The target is a transcriptional repressor, or possibly one domain of it, from Mesorhizobium sp. VK22E. Its binding site is mostly helical, bordered by strand residues and a short loop.

Target sequence: MIFRPTDEKPSSCSQKLTRNQRLVLEAIEQATRPIGAYDILKKLHSLGLRSPIQVYRATEKLIAYGTIHRVEKLNAFVPCSHLHPQGRHLTVLAVCDCCGKVMELHDGAMEKEINQLAGRANLTVTDSTLEVNVLCADCAGR

The starting design is a 91-residue minibinder: MSSVEEQKILIDELFEELIKINPRYKDPYRRIAEESKELLEENPKEMYEQLQELKKYMEELYELRGGRGKEAFENFMELYEQIKEIYLKSQ

The site includes target Tyr38, the stretch from Arg50 to Ala64, and Arg70, Glu72, Asn75 and Phe77. The binder faces it with its second and third helices and a loop. Each variant is built on the reference, the best design so far, and compared with it. All structures and outcomes here are computed, so treat them as plausible estimates rather than measurements.

Problem: Binder Ile32, in helix 2, rests against target Pro52, Ile53 and Tyr56. Glu53, in helix 3, touches target Gln54 and forms a salt bridge with Arg57. What do I32S and E53L do together?

Solution: Predicted affinity decreases sharply, and the variant cannot be placed reliably on the target. Serine probably leaves a hydrophobic patch uncovered, and leucine cannot form the salt bridge. Either could be responsible.

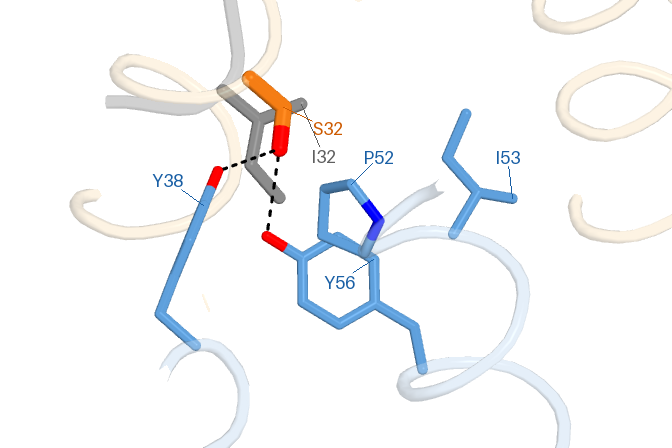
I32S beside target Tyr38, Pro52, Ile53 and Tyr56, with the old side chain gray, the new one orange and target residues blue. In every panel, a dashed line is a polar contact in that particular model; the text goes by what most predictions agree on, which may be fewer bonds.

Problem: Binder Lys replaces Arg31, which lies against target Tyr38, and Asp replaces Glu60, which pairs with target Arg57. How does this variant, R31K with E60D, fare?

Solution: It is predicted to improve binding and becomes the reference. Lys31 still meets Tyr38, while Asp60 keeps its salt bridge and also touches target Lys61. A close approach between binder Lys56 and target Arg57, both positive, eases. That may help, though neither edit can be credited alone.

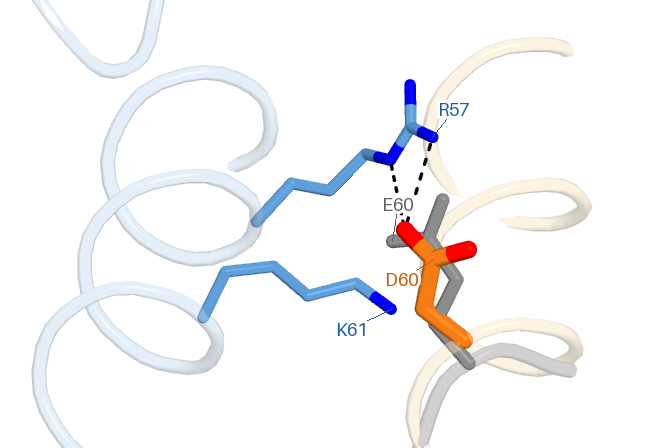
E60D with target Arg57 and Lys61.

Problem: Binder Ile32 covers target Pro52, Ile53 and Tyr56, and Leu64, late in helix 3, touches target Glu60. What follows from I32F with L64A?

Solution: The pair is expected to hurt badly, and no dependable binding arrangement emerges. Phenylalanine may be too bulky for its patch, or alanine too short to replace leucine's contact.

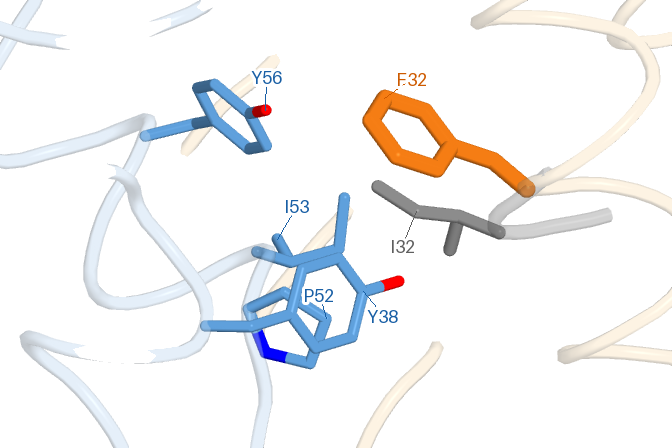
I32F overlaid on the earlier design's pose, with target Tyr38, Pro52, Ile53 and Tyr56.

Problem: Binder Gln50, in helix 3, sits against target Ser51. What is the effect of Q50L?

Solution: Predicted affinity increases, and the edit is carried forward. Leu50 only grazes target Ser51 and Ile53, so contacts explain little. Leucine may suit the edge of the hydrophobic patch, or help steady the helix.

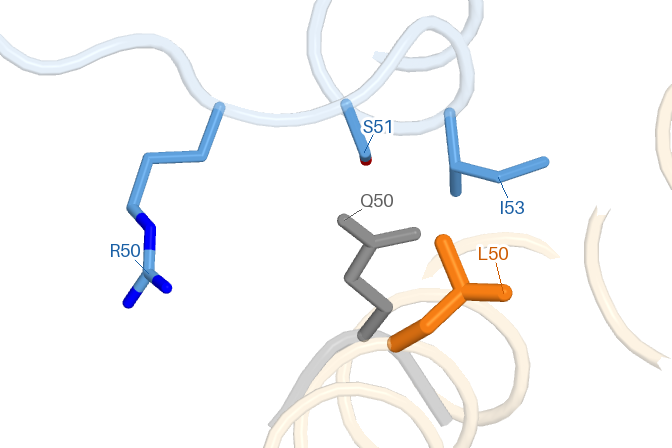
Q50L with target Arg50, Ser51 and Ile53.

Problem: Binder Glu53 meets target Gln54 and Arg57, while its neighbor Leu54 leans on target Ile53. How do E53L and L54Y compare with the reference?

Solution: They are predicted to destabilize the complex greatly, leaving its geometry uncertain. Losing the acid or crowding target Ile53 with a ring could each do this. E53L has now accompanied two large losses, but never on its own.

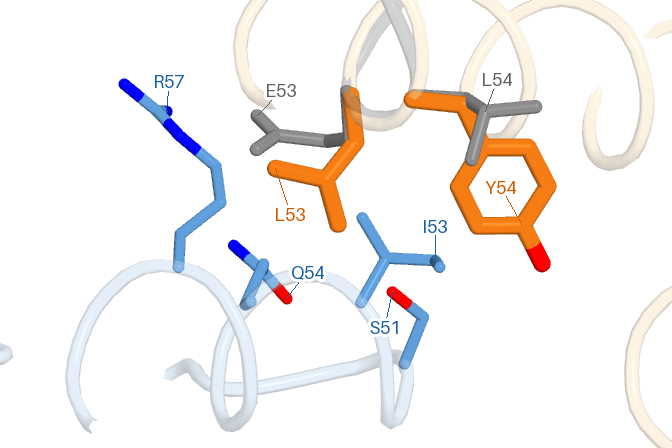
E53L and L54Y overlaid on the earlier design's pose, with target Ser51, Ile53, Gln54 and Arg57.

Problem: In the binder's loop, Tyr25 touches target Tyr56, Glu60 and Arg70 and hydrogen-bonds to Glu60. Binder Glu53 still meets target Gln54 and Arg57. What about Y25Q with E53D?

Solution: This variant is predicted to impair binding. Gln25 retains only target Arg70, and Asp53 trades its former partners for target Ile53. Binder Arg24 also loses its backbone hydrogen bond to Arg70. The tyrosine may help seat the loop, although the edits are not separated here.

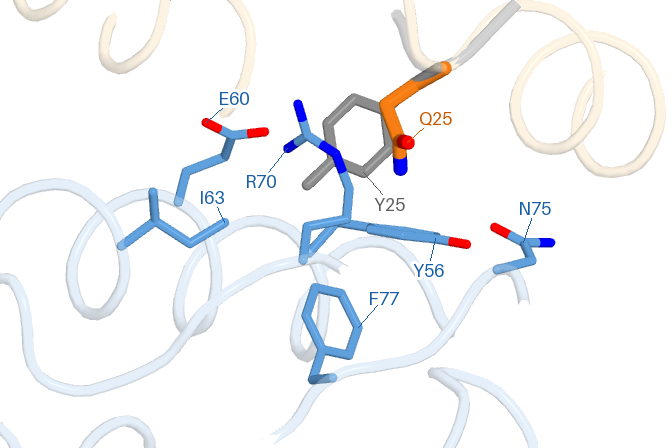
Y25Q with target Tyr56, Glu60, Ile63, Arg70, Asn75 and Phe77.

Problem: Binder Glu35, in helix 2, lies against target Tyr38 and hydrogen-bonds to it. What does E35L do?

Solution: This single edit is expected to hurt severely. Leu35 makes no lasting contact with the target, and a new contact between binder Glu53 and target Ile53 does not compensate. The tyrosine's hydroxyl probably needs a polar partner.

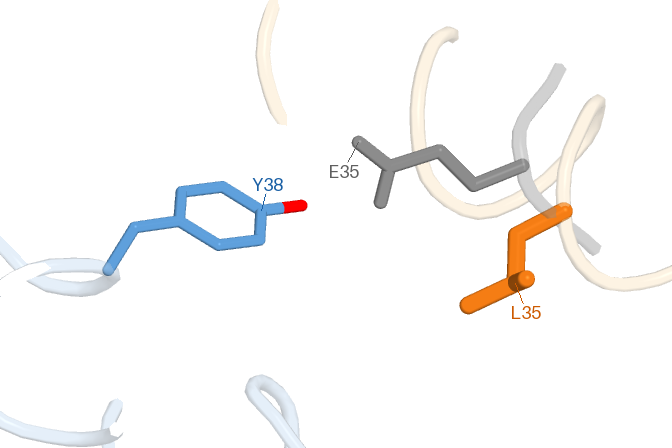
E35L with target Tyr38.

Problem: Binder Leu50 brushes target Ser51 and Ile53, and Tyr57, in helix 3, spans target Ile53, Tyr56, Arg57 and Glu60. What happens with L50K and Y57F?

Solution: Predicted affinity decreases steeply. Lys50 rests on Ser51, Phe57 keeps all the tyrosine's partners, and binder Asp60 settles against target Arg57. These contacts do not explain the loss, which could involve the added charge or the missing hydroxyl.

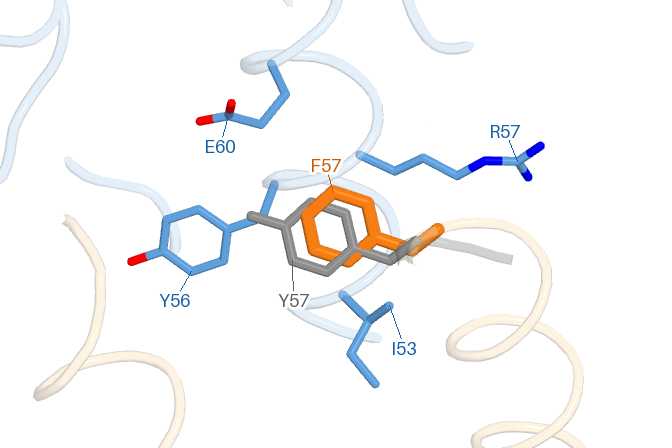
Y57F with target Ile53, Tyr56, Arg57 and Glu60.

Problem: Binder Glu35 hydrogen-bonds to target Tyr38, and Leu54 touches target Ile53. What comes of E35M with L54M?

Solution: The edits are predicted to impair binding heavily. Met54 still reaches Ile53, but Met35 only skims Tyr38. As with E35L, the lost hydrogen bond is a likely cause, though L54M may contribute.

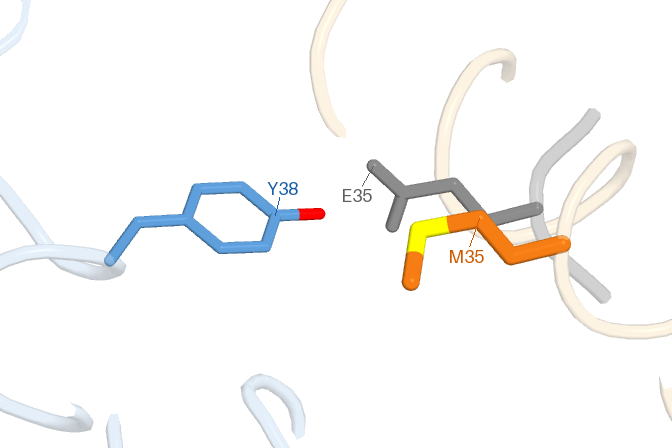
E35M with target Tyr38.

Problem: In helix 3, binder Leu50 lightly contacts target Ser51 and Ile53, and Leu61 meets target Glu60. What is the result of L50A with L61Y?

Solution: The variant is predicted to destabilize the complex severely, and its placement is unreliable. Alanine removes nonpolar surface, while tyrosine may crowd the area around target Glu60.

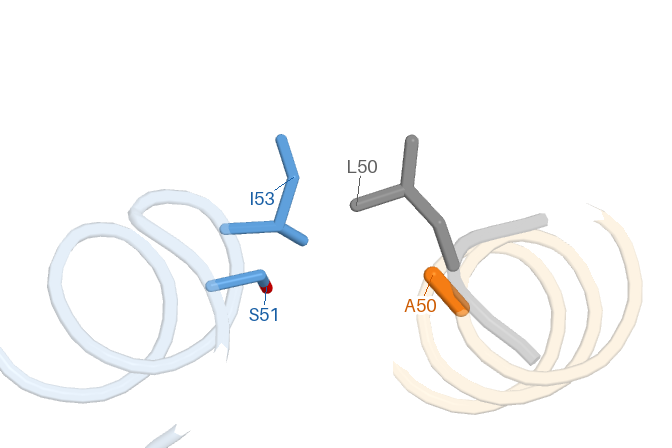
L50A overlaid on the earlier design's pose, with target Ser51 and Ile53.

Problem: Binder Tyr25 contacts target Tyr56, Glu60 and Arg70, while binder Asp60 pairs with target Arg57 and touches Lys61. How do Y25W and D60Y fare?

Solution: They are expected to hurt greatly, with no trustworthy bound structure. Tryptophan may not reproduce the hydrogen bond to target Glu60, and tyrosine cannot replace the salt bridge. Added bulk could matter at either position.

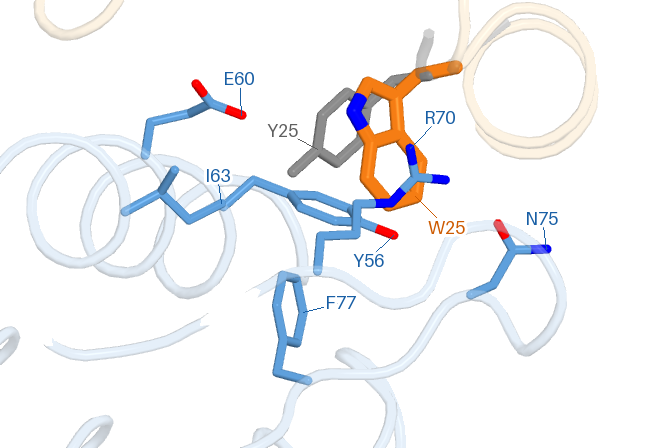
Y25W overlaid on the earlier design's pose, with target Tyr56, Glu60, Ile63, Arg70, Asn75 and Phe77.

Problem: Binder Leu50 grazes target Ser51 and Ile53. What does L50K do alone?

Solution: Predicted affinity decreases, even though Lys50 touches Ser51 and hydrogen-bonds to the backbone of target Arg50. Burying a charge near that arginine may cost more than the bond returns. The loss was larger with Y57F present, suggesting that binder Tyr57's hydroxyl matters too.

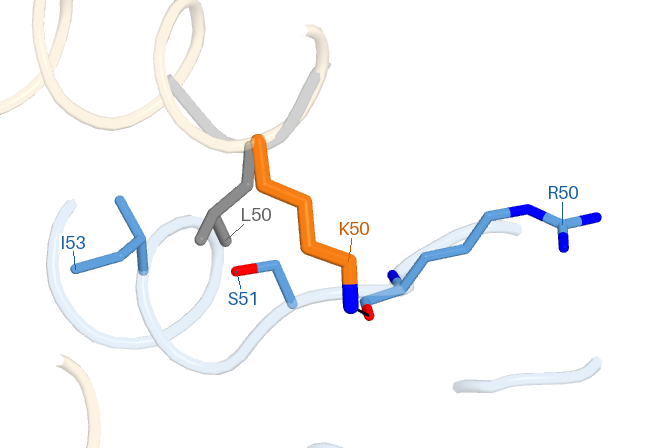
L50K with target Arg50, Ser51 and Ile53.

Problem: Binder Leu64 lies against target Glu60 and Lys61. What is the effect of L64Q?

Solution: It is predicted to destabilize the complex. Gln64 makes only faint contact with those residues, and binder Tyr25 loses its hydrogen bond to target Glu60. Glutamine seems to give up leucine's fit with nothing in return.

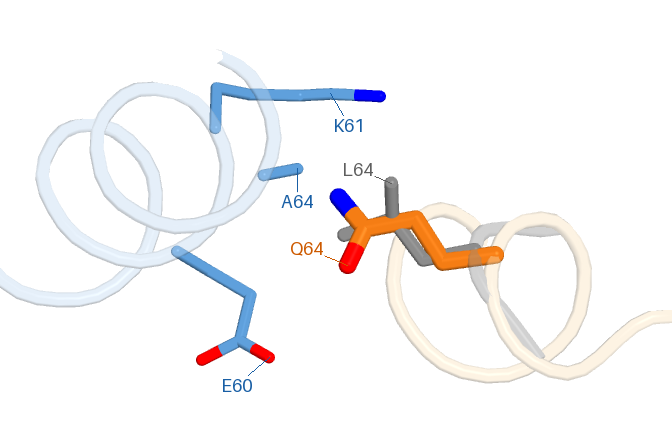
L64Q with target Glu60, Lys61 and Ala64.

Problem: Binder Lys31 touches target Tyr38, and Leu64 touches target Glu60 and Lys61. What about K31H with L64D?

Solution: Predicted affinity is essentially unchanged, so the reference stays. His31 keeps the Tyr38 contact, Asp64 forms a salt bridge with Lys61, and binder Glu53 gains target Ile53. Meanwhile, binder Tyr25 loses its hydrogen bond to target Glu60, binder Tyr57 leaves that same glutamate, and binder Pro28 leaves target Tyr56. Gains and losses may cancel.

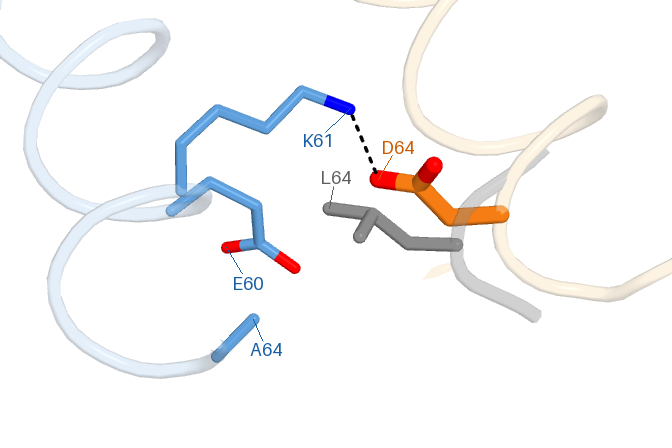
L64D with target Glu60, Lys61 and Ala64.

Problem: Binder Leu50 skims target Ser51 and Ile53, and Lys56, in helix 3, sits against the similarly charged target Arg57. What follows from L50A with K56R?

Solution: A large decrease in affinity is predicted. Ala50 has no stable contact, Arg56 remains against Arg57, and binder Tyr57 loses target Glu60. L50A is common to two large losses, which casts suspicion on it without isolating it.

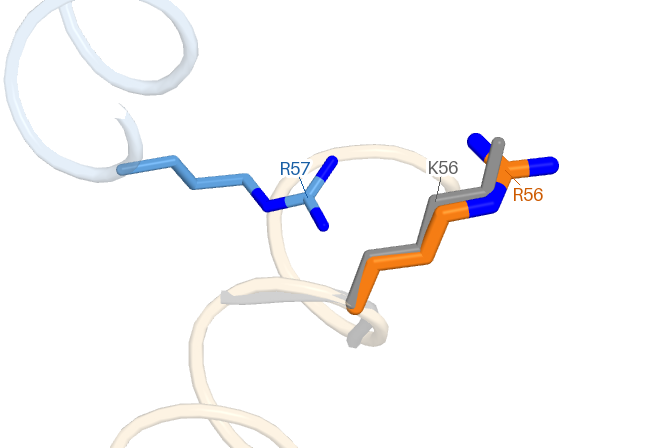
K56R with target Arg57.

Problem: Binder Tyr57 stretches across target Ile53, Tyr56, Arg57 and Glu60. What does Y57D do?

Solution: It is predicted to impair binding drastically, and the binder shifts. Asp57 forms a salt bridge with Arg57 but abandons the other partners. Binder Phe15, Tyr29 and Leu50 gain contacts, while Tyr25, Glu53 and Lys56 lose some. A charge pair apparently cannot replace the ring's broad coverage.

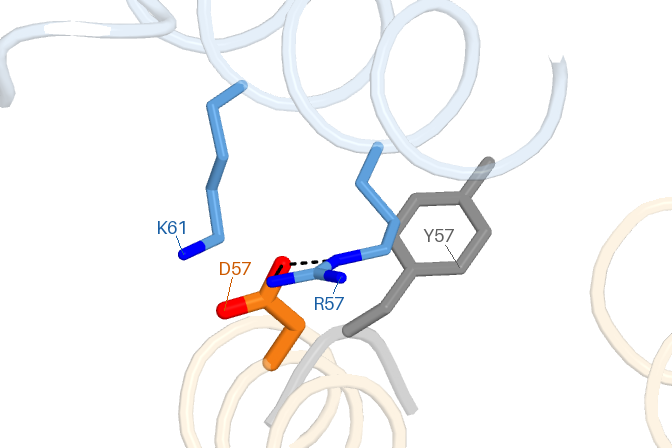
Y57D with target Arg57 and Lys61, the old binder overlaid on the new pose.

Problem: Binder Arg24, in the loop, forms a backbone hydrogen bond with target Arg70 and a salt bridge with Glu72. Binder Glu53 touches target Gln54 and pairs with Arg57. How do R24S and E53D fare?

Solution: Together they are expected to help, and both are kept. Ser24 gives up the salt bridge but still touches Glu72, retains the backbone bond and adds a side-chain hydrogen bond to Arg70. Asp53 now pairs with target Arg50 and touches Ile53, while binder Pro28 loses target Tyr56. Removing a positive charge beside Arg70 may help. Neither edit is isolated, but the earlier loss with Y25Q and E53D now points more toward Y25Q.

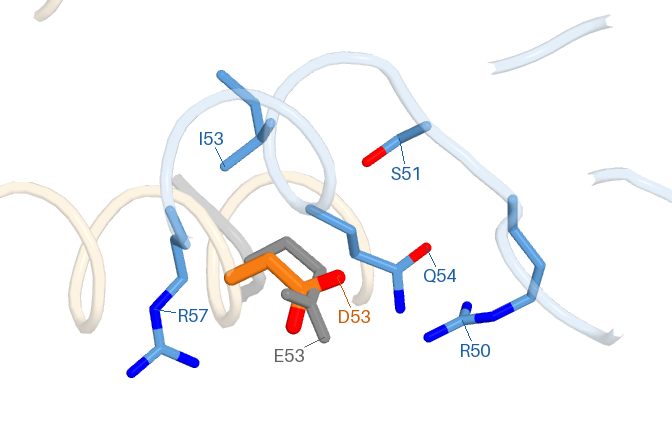
E53D with target Arg50, Ser51, Ile53, Gln54 and Arg57.

This variant is the best overall, carrying R24S, R31K, Q50L, E53D and E60D. Its predicted binding is far better than the starting design's, and its interface is modelled with confidence.

Final sequence: MSSVEEQKILIDELFEELIKINPSYKDPYRKIAEESKELLEENPKEMYELLQDLKKYMEDLYELRGGRGKEAFENFMELYEQIKEIYLKSQ

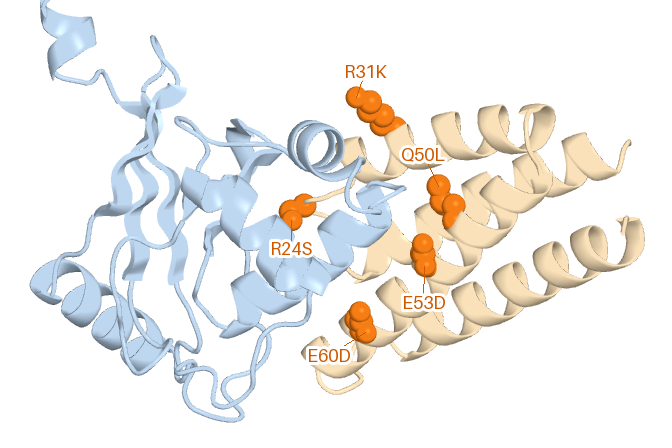
The final complex, target pale blue and binder pale orange, with side chains that differ from the start as orange spheres.

The predictions favor a binder that covers target Pro52, Ile53 and Tyr56 with medium-sized aliphatic side chains, here Ile32 and Leu54, with Leu50 at the edge and Tyr57 reaching across to target Arg57 and Glu60. Target Tyr38 wants a hydrogen-bond partner such as binder Glu35. Target Glu60 suits binder Tyr25's hydroxyl, with Leu61 and Leu64 alongside. The best design also offers target Arg50 and Arg57 acidic partners, binder Glu49, Asp53 and Asp60, and meets target Arg70 with a small polar Ser24.

The clearest edits to avoid, on these predictions, are leucine at binder position 35, aspartate at 57, lysine at 50 and glutamine at 64. Replacing Tyr25 or Ile32, putting leucine at 53, shrinking Leu50, or adding rings at 54, 60 or 61 also looks risky, though that evidence comes only from paired edits.